The target is an ArsR family transcriptional regulator from Gammaproteobacteria.

Target sequence: MELETVAKVLKELGHPVRLKVYKEITKAGYTGIPVGDIQAKVNIPASTLTHHISALVSAKLVKQRRVGRVLFCAIEYGALEAVIEYLTSECCINEQPTDQ

Starting antibody Fv, with VH and VL each numbered sequentially: VH: QVQLVQSGAEVKKPGSSVKVSCKASGGSVSEYEIGWVRQAPGQGLEWVGSVFELHGMRNYARKFQGRVTITADKSSNIAYMELTSLRFEDTAVYYCARADHQWETTTDPSNNDAMDVWGQGTTVTVSS VL: QSALTQPPSASGSPGQSVTISCTGTYNDPDLMNSVSWYQQHAGKVPKLMIFEVSKRASGVPDRFSGSKSGNTASLTVSGLQAEDEADYYCSSLGDDGNTYVFGGGTKLTVL

Folding the sequences together gives this model.
Amino acid sequence: MELETVAKVLKELGHPVRLKVYKEITKAGYTGIPVGDIQAKVNIPASTLTHHISALVSAKLVKQRRVGRVLFCAIEYGALEAVIEYLTSECCINEQPTDQ
Amino acid sequence: QVQLVQSGAEVKKPGSSVKVSCKASGGSVSEYEIGWVRQAPGQGLEWVGSVFELHGMRNYARKFQGRVTITADKSSNIAYMELTSLRFEDTAVYYCARADHQWETTTDPSNNDAMDVWGQGTTVTVSS
Amino acid sequence: QSALTQPPSASGSPGQSVTISCTGTYNDPDLMNSVSWYQQHAGKVPKLMIFEVSKRASGVPDRFSGSKSGNTASLTVSGLQAEDEADYYCSSLGDDGNTYVFGGGTKLTVL
Repeated sequence: MELETVAKVLKELGHPVRLKVYKEITKAGYTGIPVGDIQAKVNIPASTLTHHISALVSAKLVKQRRVGRVLFCAIEYGALEAVIEYLTSECCINEQPTDQ
Repeated sequence: QVQLVQSGAEVKKPGSSVKVSCKASGGSVSEYEIGWVRQAPGQGLEWVGSVFELHGMRNYARKFQGRVTITADKSSNIAYMELTSLRFEDTAVYYCARADHQWETTTDPSNNDAMDVWGQGTTVTVSS
Repeated sequence: QSALTQPPSASGSPGQSVTISCTGTYNDPDLMNSVSWYQQHAGKVPKLMIFEVSKRASGVPDRFSGSKSGNTASLTVSGLQAEDEADYYCSSLGDDGNTYVFGGGTKLTVL
């Protein structure tokens, strides 16, 4: 995962309300949650919620599915897992030996 | 490749019930919306109802409410449509069909309520 | 339980274009954003051609196109060929937004 992509994911998660939205979607997992149910749990205006969900989808953290009039949001773990791997990889590779 | 294979033709008396099966292969019946569409002889397509087991959704056309039950069994990978209190006008070919509501990673989610995979049809004849 | 109104028949000569209309009877034109078109040859199962007004299903040639204006959706078949002779059905969301309805169908004849 490229530095710019990692930075985008972290930037989008850095909003407290958006992080709360993300956590409600995470709790629903792979099955997903209707957008109306997210709105009820987070208690924000619909236009504000749409903005946050769009940012999460753009960062590939969330995916959407429409069934009739119901729009579902579900978690997409791949991008988050790659970010975690990026942040933790190469730990300590430049550490100087203190005792051999 | 997803395929839907339906149970065989049925001849029923008025007032009885019929249960048509729709077995999926190449995918899970619980992860798709499975719709049922019928076509009387020489007539057009008529939507009966659907089930989307993953989301706990069941919808029936008003004309059939109270007489139709549509279910999906994850373990057998079979969807069912049961129509009760059969009438002569229920004589038709009954199709099951999949609507594949794919998850989208873009900001423009697909509204794919359309039926892209169809079963071969099951002829139900209501005759005294 | 709304009707989608289609003409009962349409015709054209090979190489011509033909347009089939599908008009909703509801006062909510947004229900027509869900319009799909199906082709059915005699004795065969229906085949999805167009979904979401204008998107072609996989393997459908680009001479099949869809559009919408207000409560009327249209299927246009350009470069008409003999194998296009079939019944064509539109479908959309019903007025409750959770059920579906089909139009009455249009028999397309290639002259």

All structures and binding outcomes here are computed predictions, not laboratory measurements.

## Round 1: VH H101W

Q: VH His101, in CDR-H3, lies against target Arg65 and Val67 and hydrogen-bonds to Arg65 and the Arg66 backbone. Is H101W predicted to bind more tightly or more loosely than the reference, the best design so far?

A: Far more loosely, so the starting design remains the reference. No reliable pose emerges, suggesting that tryptophan cannot reproduce histidine's fit and hydrogen bonding.

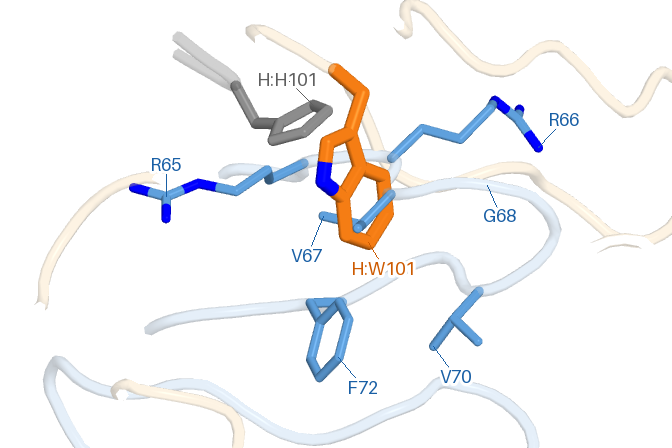
VH H101W overlaid on the reference pose near target Arg65, Arg66 and Val67, with the old side chain gray, the new one orange and target residues blue. Each close-up shows one of several predicted models, with close polar atoms joined by dashes; the text follows the consensus of the predictions, so the two can differ.

## Round 2: VH L54K

Q: VH Leu54, in CDR-H2, only grazes target Thr31 and Arg65. Does L54K impair predicted binding?

A: Yes, severely. The antibody can no longer be placed with confidence. Such light contacts do not explain the loss, though a charge may be unwelcome here.

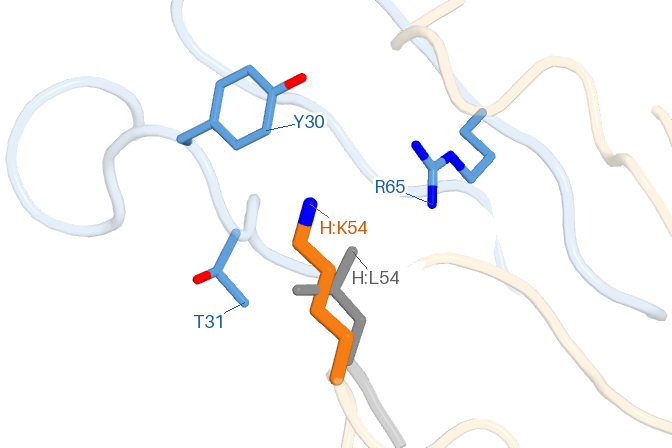
VH L54K overlaid on the reference pose near target Tyr30, Thr31 and Arg65.

## Round 3: VH H101N

Q: H101N puts a smaller polar residue where VH His101 meets target Arg65, Arg66 and Val67. How does its predicted affinity compare?

A: It falls far short of the reference, and its pose is uncertain. Since larger and smaller replacements both fare badly, histidine's particular shape and bonding geometry probably matter.

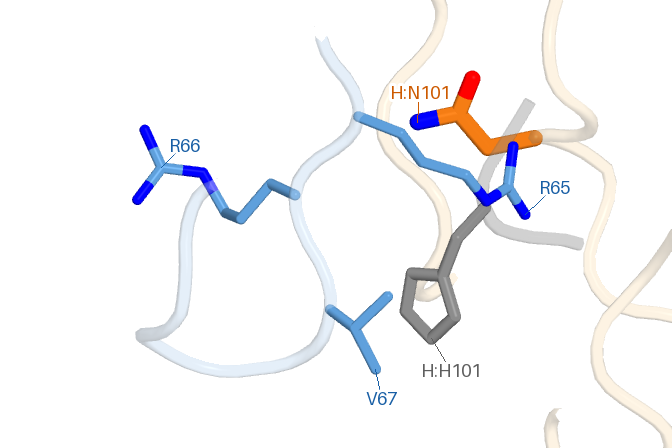
VH H101N beside target Arg65, Arg66 and Val67.

## Round 4: VH H55F and M57F

Q: In CDR-H2, VH His55 hydrogen-bonds to target Arg65 and touches Phe72, while VH Met57 rests on target Val67 and Phe72. Is modelled binding tighter or looser with H55F and M57F?

A: Looser. Both rings keep those neighbours and VH Phe55 also reaches target Thr31, but the hydrogen bond is gone. Target Arg69 trades a salt bridge with VL Asp28 for a bond to the VL Asp95 backbone. Losing histidine's polar contact is a plausible cause, though neither mutation is tested alone.

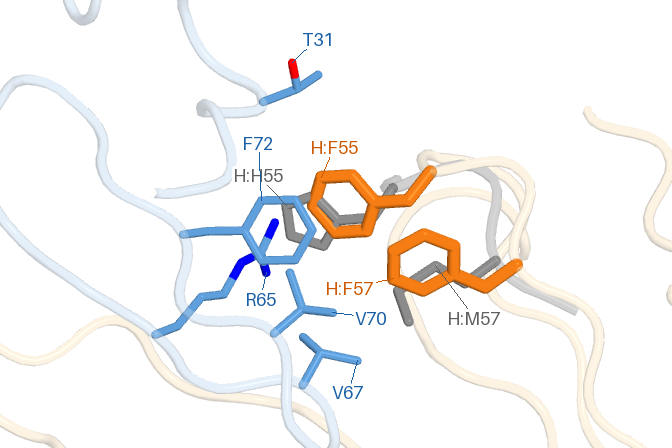
VH H55F and M57F near target Thr31, Arg65, Val67 and Phe72.

## Round 5: VH F52Y and L54D

Q: In CDR-H2, VH Phe52 sits against target Arg65 and Val67, and VH Leu54 brushes target Thr31 and Arg65. Do F52Y and L54D impair predicted binding?

A: Yes, greatly, leaving no dependable pose. The result fits an intolerance of either charge at VH position 54, but tyrosine's added hydroxyl could also be responsible.

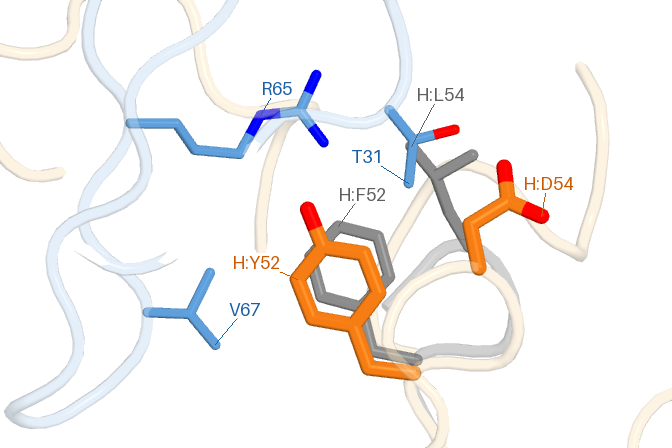
VH F52Y and L54D overlaid on the reference pose near target Thr31, Arg65 and Val67.

## Round 6: VH T106A

Q: VH Thr106, in CDR-H3, skims target Val57 and Gln64. How does T106A compare in predicted affinity?

A: It matches the reference closely and is not kept. Alanine makes the same faint contacts, so threonine's hydroxyl seems to contribute little.

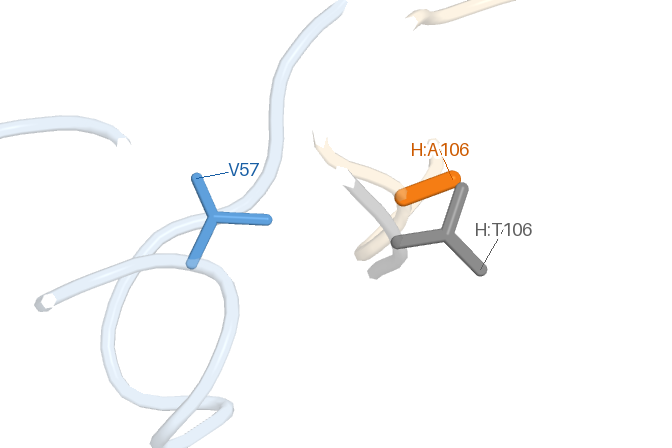
VH T106A beside target Val57.

## Round 7: VH N111Y

Q: VH Asn111, in CDR-H3, leans on target Arg66. Is N111Y expected to bind more tightly or more loosely?

A: More tightly, and it becomes the reference. Tyrosine contacts the same arginine, and its aromatic ring may offer a broader surface for the flat, positively charged guanidinium group.

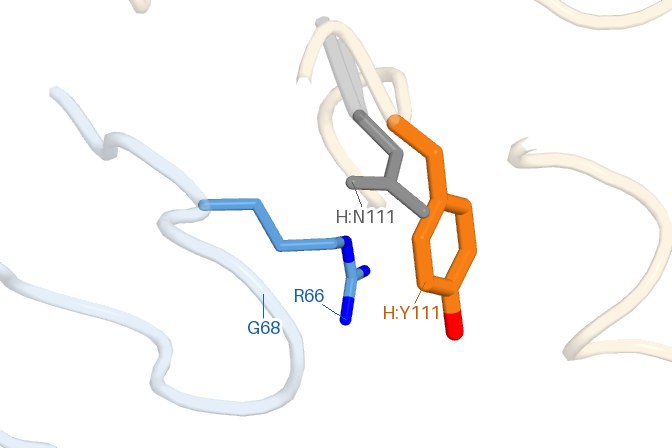
VH N111Y beside target Arg66 and Gly68.

## Round 8: VH F52L

Q: In this reference, VH Phe52 rests on target Val67. Does F52L impair predicted binding?

A: No, it stays about the same, and the reference stands. Leucine still covers Val67, suggesting that a nonpolar side chain suffices without a ring. Target Arg65 gains a hydrogen bond to the VH Glu31 backbone and loses its packing with VH His55.

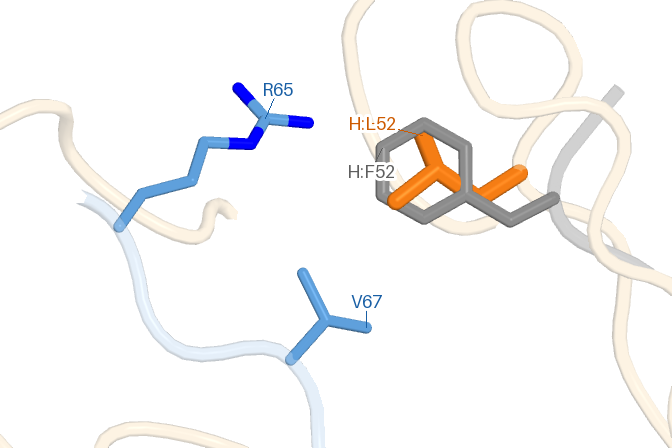
VH F52L beside target Arg65 and Val67.

## Round 9: VH F52K

Q: F52K places lysine where VH Phe52 meets target Val67. How does its computed affinity compare?

A: It falls far below the reference, with no convincing pose. Given that leucine is tolerated, the likely problem is burying a charge against valine, close to the positive target Arg65.

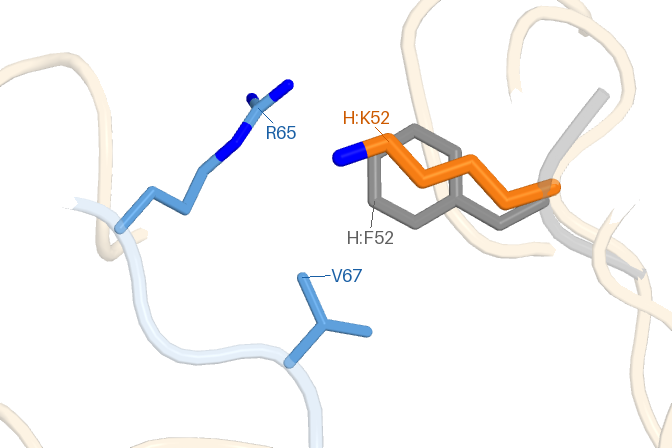
VH F52K overlaid on the reference pose near target Arg65 and Val67.

## Round 10: VH L54R and VL L93M

Q: VH Leu54 now lies against target Thr31, and VL Leu93, in CDR-L3, against target Gly68. Is predicted binding tighter or looser with L54R and L93M?

A: Much looser, and the complex cannot be modelled reliably. A charge at VH position 54 again accompanies a large loss, although the methionine's share cannot be separated.

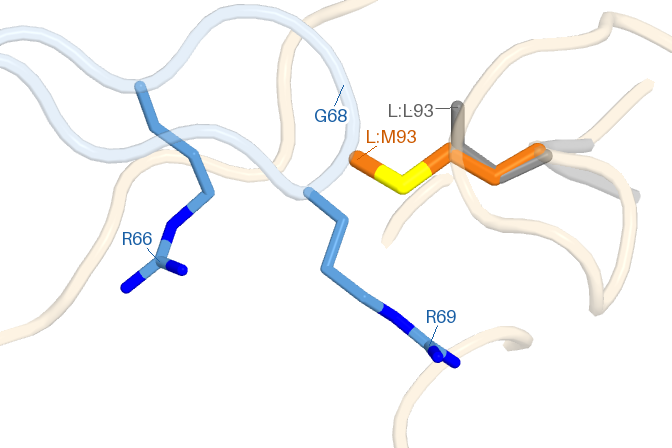
VL L93M overlaid on the reference pose near target Arg66, Gly68 and Arg69.

## Round 11: VH Q102P and VL M32F

Q: VH Gln102, in CDR-H3, grazes target Gln64 and Arg65, while VL Met32, in CDR-L1, makes no lasting contact. Do Q102P and M32F impair predicted binding?

A: No, they improve it, and both join the reference. Neither position gains contacts, but the VL Asp95 backbone now hydrogen-bonds to target Arg69. Proline may stiffen its loop, or phenylalanine may improve packing within the antibody; either could be responsible.

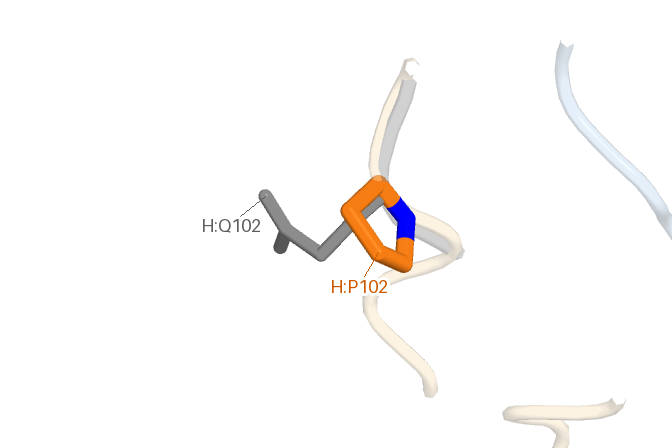
VH Q102P, with no target residue close enough to draw.

## Round 12: VH A99K

Q: VH Ala99, at the base of CDR-H3, has no consistent contact with the target. How does A99K compare in predicted affinity?

A: It outperforms the reference and is carried forward. Lysine makes no steady contact either, although VH His55 now touches target Thr31. The effect may be indirect, as the contacts offer no clear explanation.

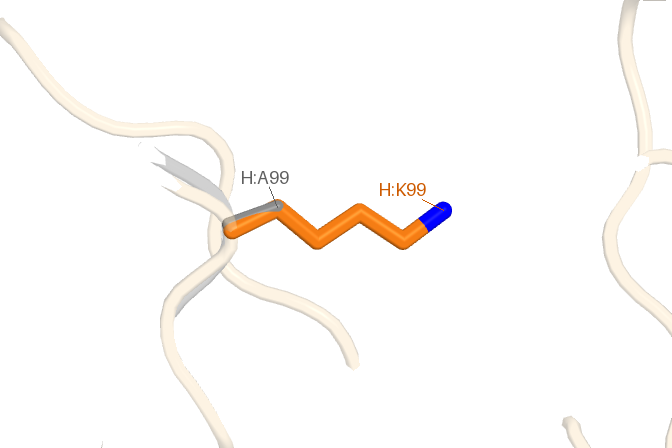
VH A99K, with no target residue near enough to show.

## Round 13: VH S110R

Q: VH Ser110, in CDR-H3, just reaches target Arg66. Is S110R predicted to bind more tightly or more loosely?

A: Neither; it does about as well, so serine stays. The new arginine also only brushes Arg66, and probably has room to point its charge away.

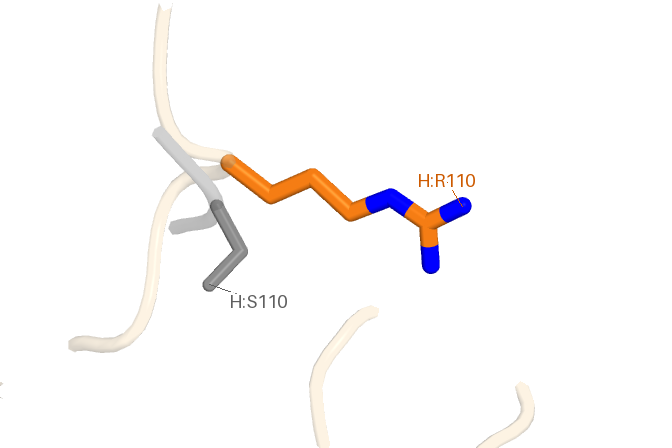
VH S110R, with no target residue within drawing range.

## Round 14: VH E104H and VL G97S

Q: VH Glu104, in CDR-H3, and VL Gly97, in CDR-L3, form backbone-to-backbone hydrogen bonds with target Gln64 and Arg69, respectively. Do E104H and G97S impair modelled binding?

A: Yes, heavily, and no trustworthy pose remains. Backbone bonds depend on loop shape, which replacing a flexible glycine may disturb. Removing a negative charge near an arginine-rich surface could also hurt.

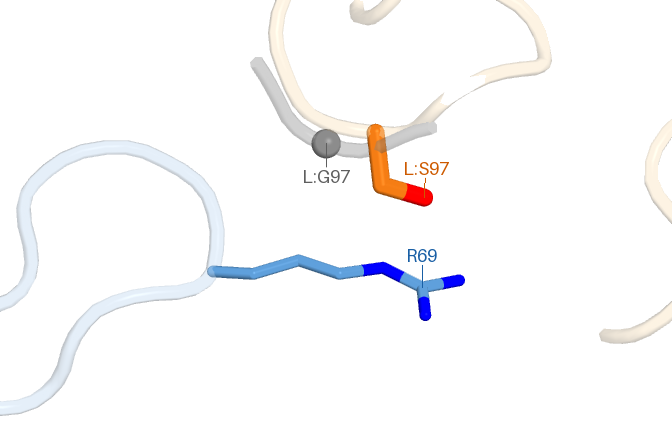
VL G97S overlaid on the reference pose beside target Arg69.

## Round 15: VH P102D

Q: VH Pro102 lightly touches target Gln64 and Arg65. How does P102D compare in expected affinity?

A: It falls short of the reference. Aspartate keeps those light contacts, but VH His101 loses its packing against target Arg65, which VH Pro109 now touches, and VH Trp103 loses target Thr31. These shifts suggest that proline helps position its neighbours.

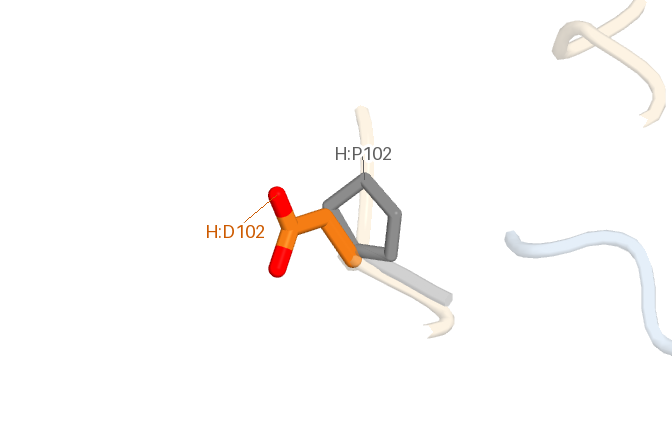
VH P102D, with no target residue close enough to appear.

## Round 16: VH T106D and Y111G

Q: VH Thr106 skims target Val57 and Gln64, and VH Tyr111 lies against target Arg66. Is predicted binding tighter or looser with T106D and Y111G?

A: Looser. Aspartate's contacts stay faint, and glycine scarcely reaches target Arg66, which also loses a salt bridge to VH Asp108 and a hydrogen bond to the VH Pro109 backbone. The tyrosine may hold Arg66 in place for these partners, though T106D could contribute to the loss.

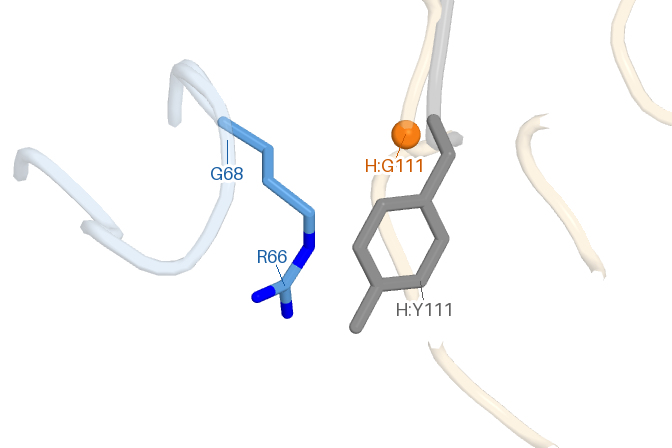
VH Y111G beside target Arg66 and Gly68.

## Round 17: VH Y111L and VL L93E

Q: VH Tyr111 contacts target Arg66, and VL Leu93 covers target Gly68. Do Y111L and L93E impair predicted binding?

A: Yes, it weakens. Both replacements keep their partners, but the backbone bond between VL Gly97 and target Arg69 disappears. Leucine may suit arginine less well than a ring does, or glutamate may unsettle CDR-L3.

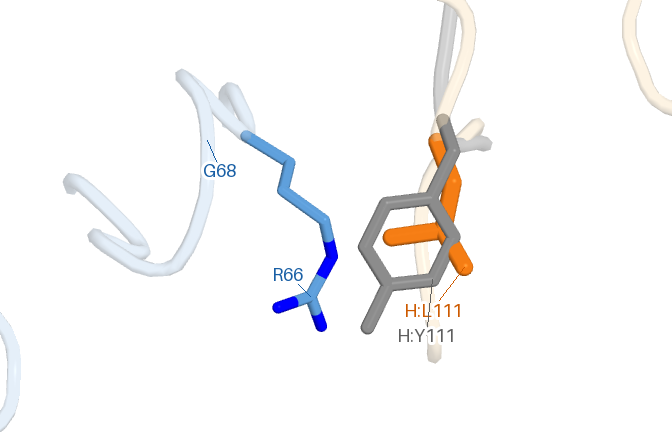
VH Y111L beside target Arg66 and Gly68.

## Round 18: VH H101W and D113L

Q: VH His101 still packs against target Arg65 and Val67 and bonds to Arg65 and Arg66, while VH Asp113, in CDR-H3, grazes target Gly68. How does H101W with D113L compare in predicted affinity?

A: It falls far short of the reference. Tryptophan keeps its backbone bond to target Arg65 and touches Arg66 and Val67, but lacks the bond to the Arg66 backbone. Leucine makes no lasting contact, VH Trp103 loses target Thr31, and VH Pro109 gains target Arg65. Round 1 suggests that H101W could account for the loss by itself.

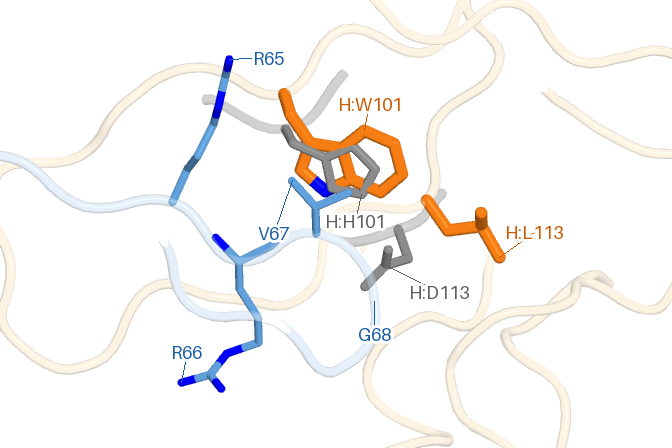
VH H101W and D113L near target Arg65, Arg66, Val67 and Gly68.

## What this target wants

The best design comes from round 12. It carries VH A99K, Q102P and N111Y with VL M32F, and is predicted to bind far better than the starting design.

Final sequence: VH: QVQLVQSGAEVKKPGSSVKVSCKASGGSVSEYEIGWVRQAPGQGLEWVGSVFELHGMRNYARKFQGRVTITADKSSNIAYMELTSLRFEDTAVYYCARKDHPWETTTDPSYNDAMDVWGQGTTVTVSS VL: QSALTQPPSASGSPGQSVTISCTGTYNDPDLFNSVSWYQQHAGKVPKLMIFEVSKRASGVPDRFSGSKSGNTASLTVSGLQAEDEADYYCSSLGDDGNTYVFGGGTKLTVL

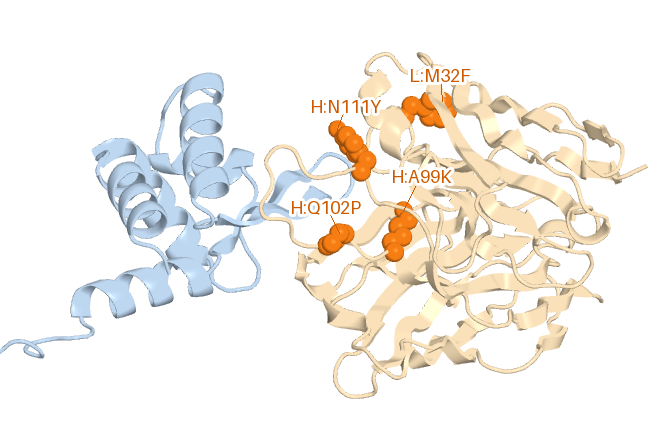
The final complex, with the target pale blue, the binder pale orange and side chains that differ from the start as orange spheres.

The predictions favor a binder that follows the target's strand and loop from Lys63 to Arg69. VH His101 and Glu104 and VL Asp95 and Gly97 hydrogen-bond along this stretch, while VH Trp103, never mutated here, spreads across target Lys63 to Arg65 and Phe72 to Ala74.

At VH position 101 they favor histidine, and at VH position 52 a nonpolar side chain, phenylalanine or leucine, against target Val67. Target Arg66 is best served by VH Tyr111, alongside VH Asp108 and Pro109. VH Pro102 and Lys99 appear to help indirectly. Keeping VH His55, Met57 and Glu104 and VL Leu93 and Gly97 also looks prudent, though that evidence, like the case for VL Phe32, comes only from paired mutations.

The predictions argue against charges at VH positions 52 and 54, aspartate at VH position 102, and changes that disturb hydrogen bonds to the target's backbone. There is more freedom at the margins, where VH T106A and S110R leave predicted binding about the same.